Q: The target is a lipid/polyisoprenoid-binding YceI-like domain-containing protein from Thermus.

Target sequence: MRALWVWMAVFSTLALAQTFEVASGEARYRVREELLGVGVADAVGATKAVTGRVVLKGPEAQGEFVVDLRELRSDQARRDNYLRQNTLQTDRFPTATFRPKRVEGLPNPLPRQGRYPVRVVGDLTLRDVTQEVVWEGEAVFGEEVRVSLKTEFPFERFRLVQPRVPVVLGVENRIRLEVELTLRRL

Starting nanobody, numbered sequentially rather than by an antibody scheme: QVQLQESGGGLVQPGGSLRLSCTASESIFRLADMGWYRQISGKERELVARISKDGSRIDYSDSVKGRFTITRDNTKNTVYLQMNSLKRGDTAVYYCNAELIDPLYDINIWGQGTQVTVSS

Folding the sequences together gives this model.
């Protein structure tokens, strides 16, 4: 039996790459705690200082998102100063960076419109620690793409140390990160 | 629900005296700078007197200096405002305040207020 050597055309499957850029965004941290004289509350800080780009080729992602941690603000200026100086050391480590690797839950090719649950897997760097995290949420496709994502982890995952102060009676060992982005197509 | 228990308000004639009391839990009181504020009808809340948690710093507004005295009794977890030589202009709702200051927080806890009325 002779093998058929007829025309194995090399079909390069050109995955259509599409680039997205942050047009606007907000990144938040949220930690549940119990405070003397107040009770149970969330410590919440936020910044709009979010930039970045991602290139999507099917579920594969390549790029970087950057949050300027020096711009985090909460309802407590004392906590903001403490986080910058001690917990995050923003003079040495001014940014958090996220490098996406995969986006799961989107059609291929990417939709022009619609709401889709998504999972985003990639490497988060806080200070000198890099860990793989999974963001879960949704993407809303339209003229721009709106993304709402959440992830969570214990303090020790990034070697973060909780301050011990008398007013804080307890802290849940669960840091929640929340991000809202508006992405434009390039 | 009530974190600070105020008492001692009432009706008094000009030139008279009243003593306000405010009791807190030990956990709040030992960490707090304690104070009295007042709200005169139609005006913003203003400082009357303040005493630090160790008792070493005491502040009075100019309008009450020499007439009012703030003290704290750490064994009773109680702060007092002795109000002497009362004037019609001292008529207000008086609020107790506990301010908890630490490296992460500046928390203010307020009482419900007690009415002081200076009237003939």
């Amino acid at each position: 039996m002779r093998a058929l050597w007829v025309w194995m055309a090399v079909f390069s499957t050109l995955a259509l790459a599409q680039t997205f850029e942050v047009a606007s965004g907000e990144a938040r941290y949220r930690v549940r705690e119990e405070l003397l004289g107040v009770g149970v509350a969330d410590a919440v800080g936020a910044t709009k200082a979010v930039t970045g780009r991602v290139v999507l080729k099917g579920p594969e992602a390549q790029g970087e998102f950057v949050v300027d941690l020096r711009e985090l603000r909460s309802d407590q200026a004392r906590r903001d100063n403490y986080l910058r100086q001690n917990t995050l050391q923003t003079d040495r480590f001014p940014t958090a960076t996220f490098r996406p690797k995969r986006v799961e839950g989107l059609p291929n090719p990417l939709p022009r419109q619609g709401r889709y649950p998504v999972r985003v897997v990639g490497d988060l760097t806080l200070r000198d620690v890099t860990q793989e995290v999974v963001w879960e949420g949704e993407a809303v496709f339209g003229e721009e793409v709106r993304v709402s994502l959440k992830t969570e982890f214990p303090f020790e995952r990034f070697r973060l140390v909780q301050p011990r102060v008398p007013v804080v009676l307890g802290v849940e060992n669960r840091i929640r990160l929340e991000v809202e982005l508006t992405l434009r197509r390039l | 629900q009530v974190q600070l228990q105020e008492s001692g308000g009432g009706l008094v004639q000009p030139g008279g005296s009243l003593r306000l009391s405010c009791t807190a839990s030990e956990s709040i009181f030992r960490l707090a700078d304690m104070g009295w504020y007042r709200q005169i009808s139609g005006k913003e809340r203003e400082l009357v007197a303040r005493i630090s948690k160790d008792g070493s710093r005491i502040d009075y507004s100019d309008s009450v200096k020499g007439r009012f005295t703030i003290t704290r009794d750490n064994t009773k977890n109680t702060v007092y405002l002795q109000m002497n030589s009362l004037k019609r202009g001292d008529t207000a709702v008086y609020y107790c305040n506990a301010e908890l200051i630490d490296p992460l927080y500046d928390i203010n806890i307020w009482g419900q207020g007690t009415q002081v009325t200076v009237s003939s």

A: All structures and binding effects discussed here are computed by a model, not measured.

Q: What happens with D102->S and Y105->L in the nanobody's CDR3?

A: D102 lies against target V165 and V167, hydrogen-bonding to V167's backbone and, through its own backbone, to R78. Y105 hydrogen-bonds to target E33 and R79 and touches L35, Q76, V167 and V168. Predicted affinity holds level, so the start remains the working design. S102 bonds to target P166's backbone instead. L105 loses both hydrogen bonds but keeps the packing, suggesting that nonpolar contact matters more here.

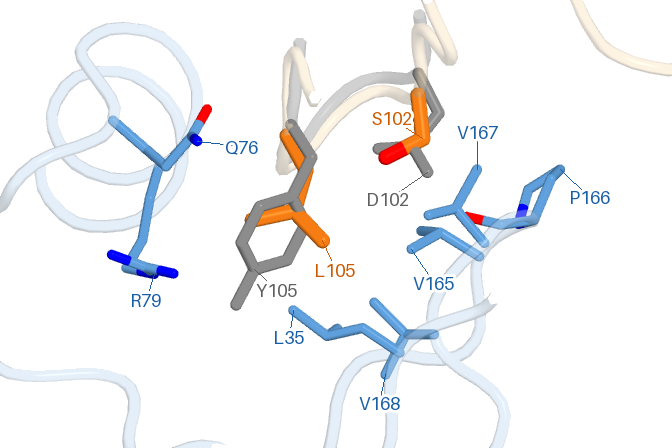
Y105->L and D102->S, with old side chains gray, new ones orange, and target residues including L35, P166 and V167 blue. In every panel, a dashed line is a polar contact in that particular model; the text follows the consensus of the predictions, so the two can differ.

Q: And D102->S with D106->M and I109->M?

A: Besides D102's contacts, D106's backbone bonds to target Q76, and I109 rests on target G37. The trio is predicted to be tolerated, without gain, and is not kept. Both methionines preserve those contacts, and S102 again bonds to target P166's backbone, so position 102 apparently needs no charge.

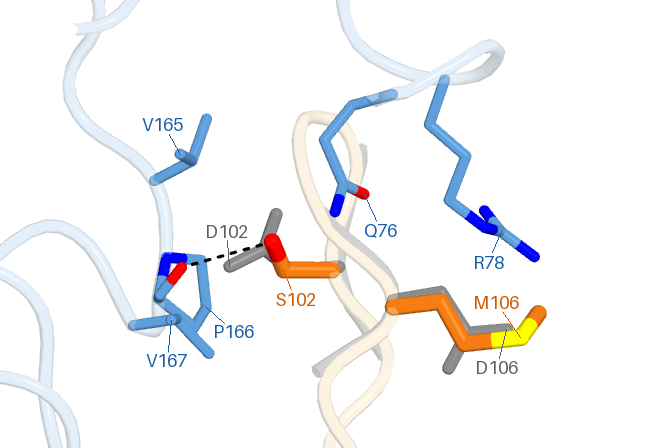
D102->S and D106->M near target Q76, R78 and P166.

Q: What about I58->T and L104->I?

A: I58, in CDR2, has no steady target contact. L104 nestles among target R79, Y82, P163 and V165, with a backbone-to-backbone bond to R79. Predicted affinity rises, and this becomes the working design. I104 keeps those partners, while D102 gains packing with target P166 and Y105 with R79. Isoleucine's branching may settle the loop, though T58, still out of contact, could contribute.

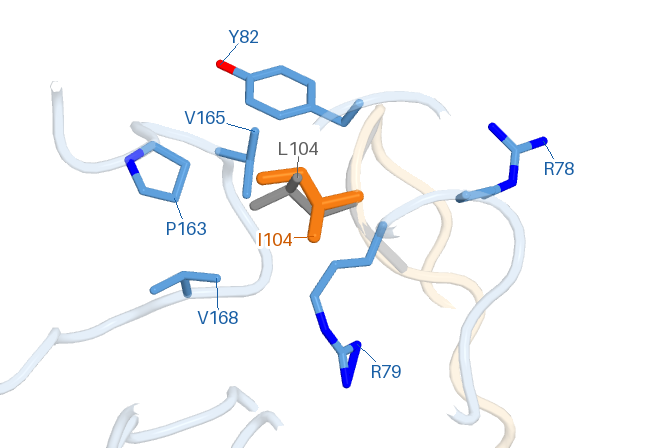
L104->I among target R79, Y82, P163 and V165.

Q: Next, Y105->G and D106->L?

A: Y105 bonds to target E33 and covers L35, V167 and V168; D106's backbone holds target Q76. The variant is far less likely to bind, by the model, and is dropped. No reliable pose emerges. Glycine probably empties the nonpolar patch and loosens the loop, though leucine's share is unknown.

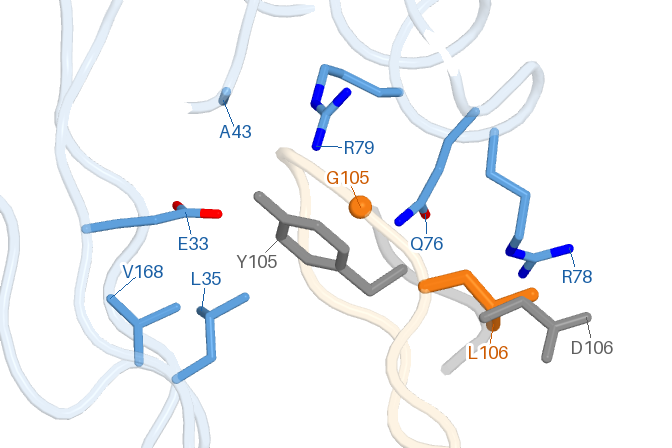
Y105->G and D106->L near target E33, L35 and Q76.

Q: How do I104->R and Y105->D fare?

A: The old pair covers a largely greasy surface, including target Y82, V165, L35 and V168. Predicted affinity falls steeply, and the working design stands. The model cannot place the variant with confidence. Burying two charges there is probably costly.

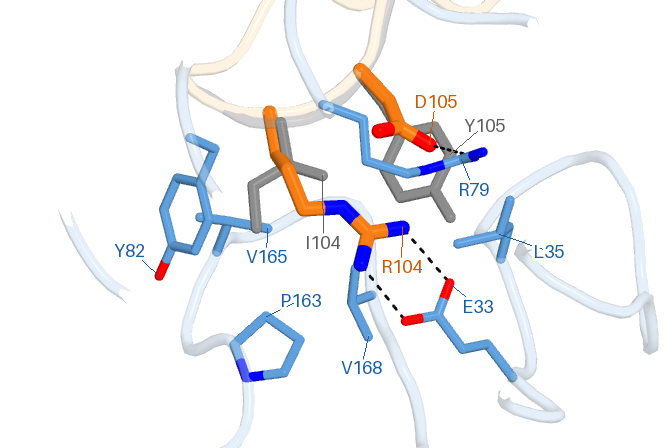
I104->R and Y105->D near target E33, Y82 and V165.

Q: Suppose Y105->D comes with D102->L?

A: Y105 bonds to target E33, and D102 to the backbone of target V167. This is predicted to be severely damaging and is discarded. The pose is uncertain, but leucine cannot make a side-chain hydrogen bond, and D105 may repel target E33.

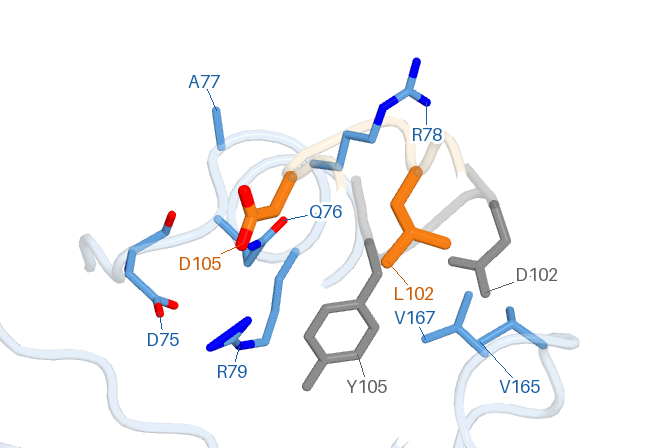
Y105->D and D102->L, laid onto the earlier design's pose, near target R78, R79 and V167.

Q: What do L100->Y and P103->W do?

A: L100 touches target L36, and P103 sits against target Y82 and V165. Predicted affinity falls, so neither is kept. Y100 moves to target V167 and W103 keeps proline's partners. Although S27 gains target L36, D102 loses its contacts with P166 and V167. The larger rings may push the loop out of position.

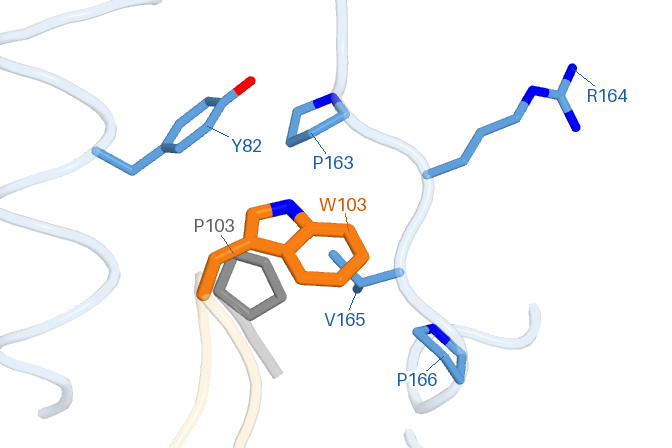
P103->W beside target Y82 and V165.

Q: And E99->R with N108->D?

A: Neither CDR3 residue touches the target steadily. The pair is predicted to be advantageous and joins the working design. The new residues make no steady contact either, and I107 loses its packing on target L35 and V38, so contacts do not explain the gain. An effect on the loop's own shape is possible.

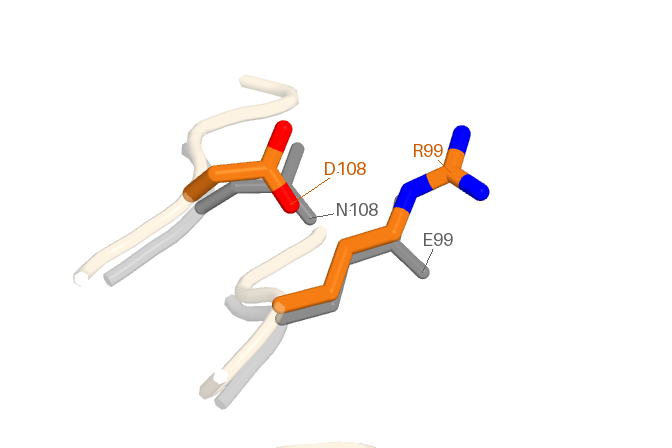
E99->R and N108->D, with no target residue close enough to draw.

Q: What of I28->V, I104->V and I107->S?

A: I28, in CDR1, touches target L36, I104 fills the site by target Y82 and V165, and I107 only grazes the target. By the model, binding becomes much less likely, and the set is rejected. No dependable pose results. Trimming three nonpolar side chains together may remove too much packing.

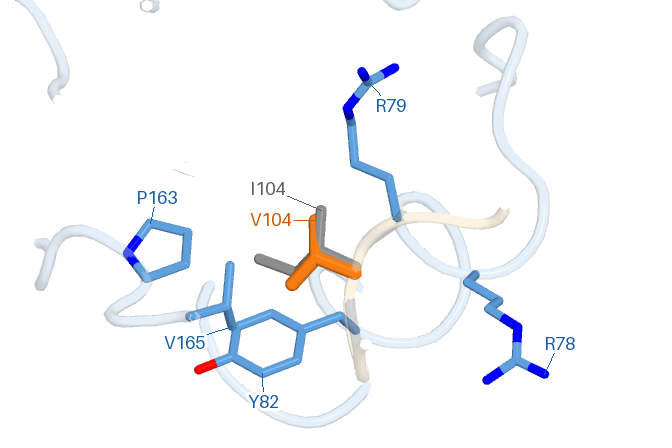
I104->V near target Y82, P163 and V165.

Q: Now S27->N, I101->L and Y105->D?

A: S27 brushes target L36, I101 leans on target R78, and Y105 bonds to target E33 and R79. Predicted affinity drops sharply, leaving the working design unchanged. The placement is unresolved. D105 is the likeliest cause, as it recurs in heavy losses with different companions.

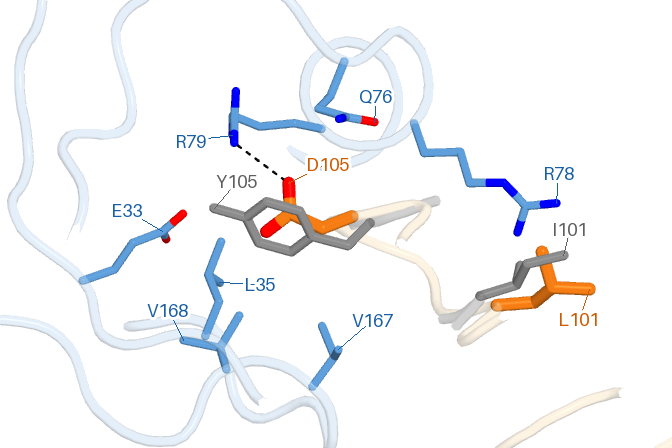
Y105->D and I101->L near target E33, R78 and R79.

Q: What if S27->N accompanies Y105->E?

A: S27 has just that glancing contact, while Y105 packs widely, including against target E33. The model rates the pair as highly damaging, and it is set aside. No convincing pose appears. Glutamate's extra length presumably still leaves a negative charge among nonpolar residues and beside target E33.

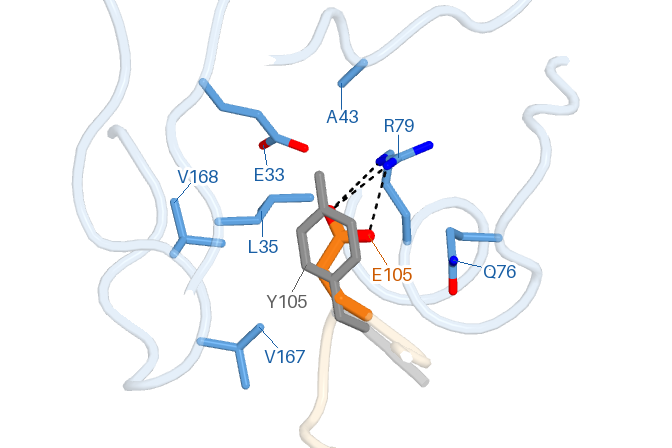
Y105->E near target E33, L35 and V168.

Q: And D102->L with Y105->S?

A: Both original residues make hydrogen bonds and touch target V167. The variant is far less likely to bind in the model and is not adopted. Its pose is unclear. Serine is probably too small to cover the patch, and L102 again lacks a polar group.

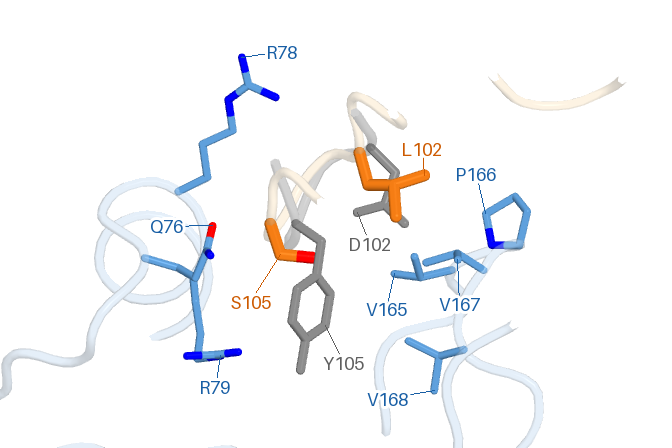
Y105->S and D102->L near target R79, V165 and V167.

Q: How about D102->G and Y105->F?

A: D102 bonds to target V167's backbone, and Y105 to target E33 and R79. Predicted affinity plunges, so the working design stays. There is no trustworthy pose. Since L105 was tolerated without those bonds, the missing hydroxyl is an unlikely sole cause; G102 may make the loop too flexible.

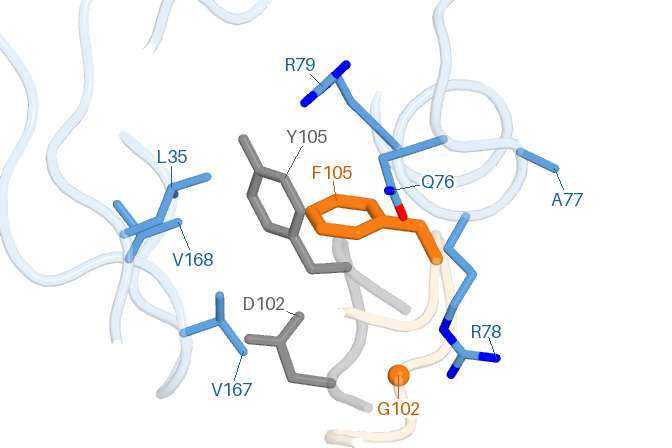
Y105->F and D102->G, laid onto the earlier design's pose, near target L35, R78 and V167.

Q: What follows from P103->S and D106->T?

A: P103 packs against target Y82 and V165, and D106's backbone bonds to target Q76. Predicted affinity is essentially unchanged, and the pair is not retained. S103 only skims the target, and D102 loses its bond to target R78. T106 keeps Q76 and adds a bond to R78, perhaps compensating.

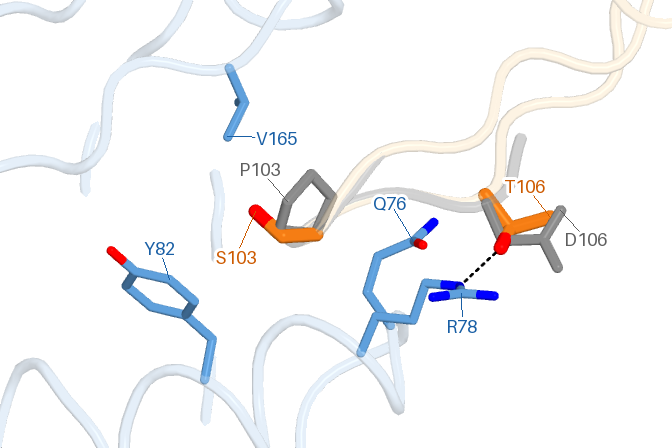
P103->S and D106->T near target Q76, R78 and Y82.

Q: And I107->V with I109->L?

A: I107 is at the interface's fringe, and I109 rests on target G37. The substitutions are predicted to be damaging and are left behind. V107 reaches target V38, L109 keeps G37, and D106 forms a salt bridge with target R78. However, I101 loses R78, D102 loses target P166, and the nanobody's R99 approaches R78. That repulsion and the lost packing may outweigh the gains.

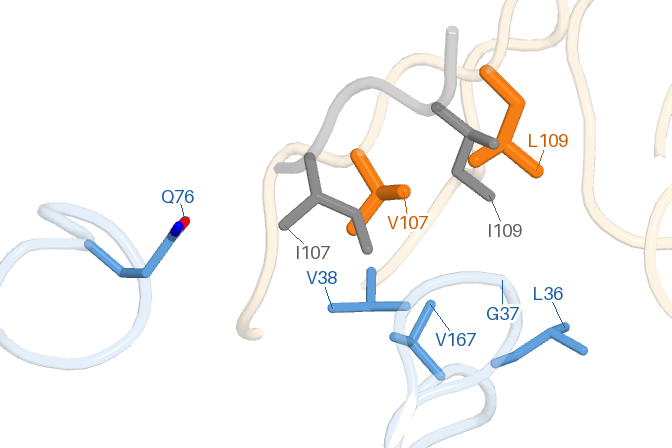
I107->V and I109->L near target G37 and V38.

Q: What comes of S27->K, I101->V and D106->N?

A: S27 scarcely reaches target L36, I101 touches target R78, and D106's backbone bonds to target Q76. The variant is more likely to bind, by the model, and becomes the working design. K27 now packs against L36, while V101 and N106 keep the old contacts. Lysine's long nonpolar stem may help, but no substitution is isolated.

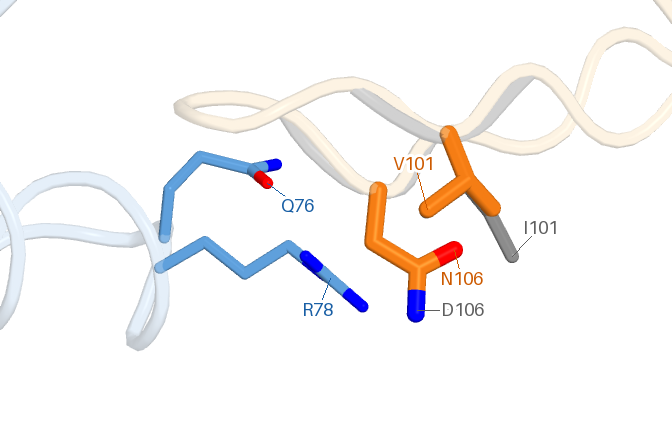
D106->N and I101->V near target Q76 and R78.

Q: What about I28->S, P103->Y and Y105->I?

A: I28 touches target L36, P103 meets target Y82 and V165, and Y105 spans target L35, V167 and V168. Predicted affinity falls a long way, and none is kept. The model finds no credible pose. Lost packing at 28, bulk at 103 or isoleucine's shape at 105 could each be responsible.

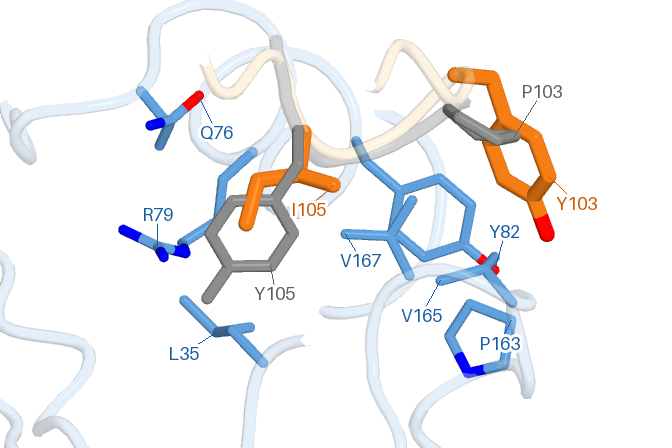
Y105->I and P103->Y near target L35, Y82 and V165.

Q: And L31->I with D102->W?

A: L31, in CDR1, touches target P166, and D102 lies along target V165 to V167. The pair is predicted to be strongly damaging and is dropped. The pose is indeterminate. Tryptophan probably crowds a site suited to small polar residues, though I31 may contribute.

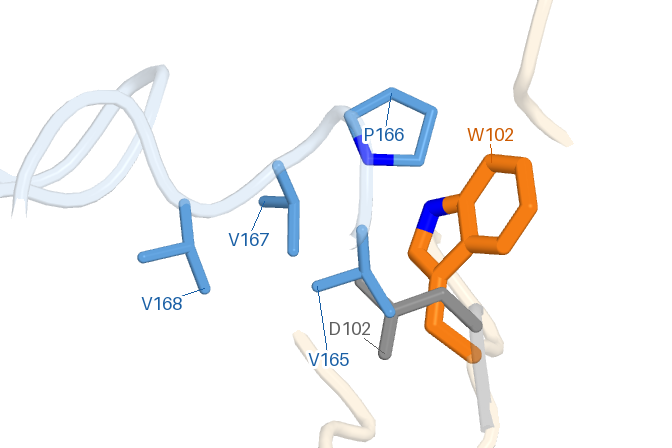
D102->W beside target V165, P166 and V167.

Q: Which design comes out best overall?

A: It carries S27->K, I58->T, E99->R, I101->V, L104->I, D106->N and N108->D. Its predicted affinity is far above the start's, and its modelled interface is moderately confident.

Final sequence: QVQLQESGGGLVQPGGSLRLSCTASEKIFRLADMGWYRQISGKERELVARISKDGSRTDYSDSVKGRFTITRDNTKNTVYLQMNSLKRGDTAVYYCNARLVDPIYNIDIWGQGTQVTVSS

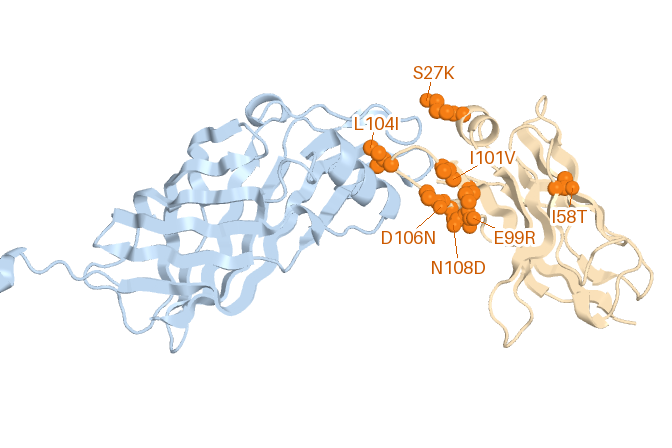
The whole final complex, with the target pale blue, the nanobody pale orange and side chains changed from the start as orange spheres.

Q: What does this target want from a binder?

A: The predictions favor an interface carried by CDR3 positions 102 to 105. Position 102 suits a small polar residue, aspartate or serine, that bonds to the target's backbone at P166 or V167. Proline or serine fits 103. Position 104 suits isoleucine or leucine against target Y82, P163 and V165. At 105, tyrosine covers target L35, V167 and V168 while bonding to E33 and R79; leucine is the only replacement seen in a tolerated variant.

Position 106 binds target Q76 through its backbone and accepts varied side chains. Nanobody K27, I28 and L100 add packing on target L36, as L31 does on P166 and I109 on G37.

The predictions disfavor acidic or tiny residues at 105, glycine or bulky nonpolar residues at 102, large rings at 103, and arginine or valine at 104. These all come from combined substitutions, so each individual cost is an inference.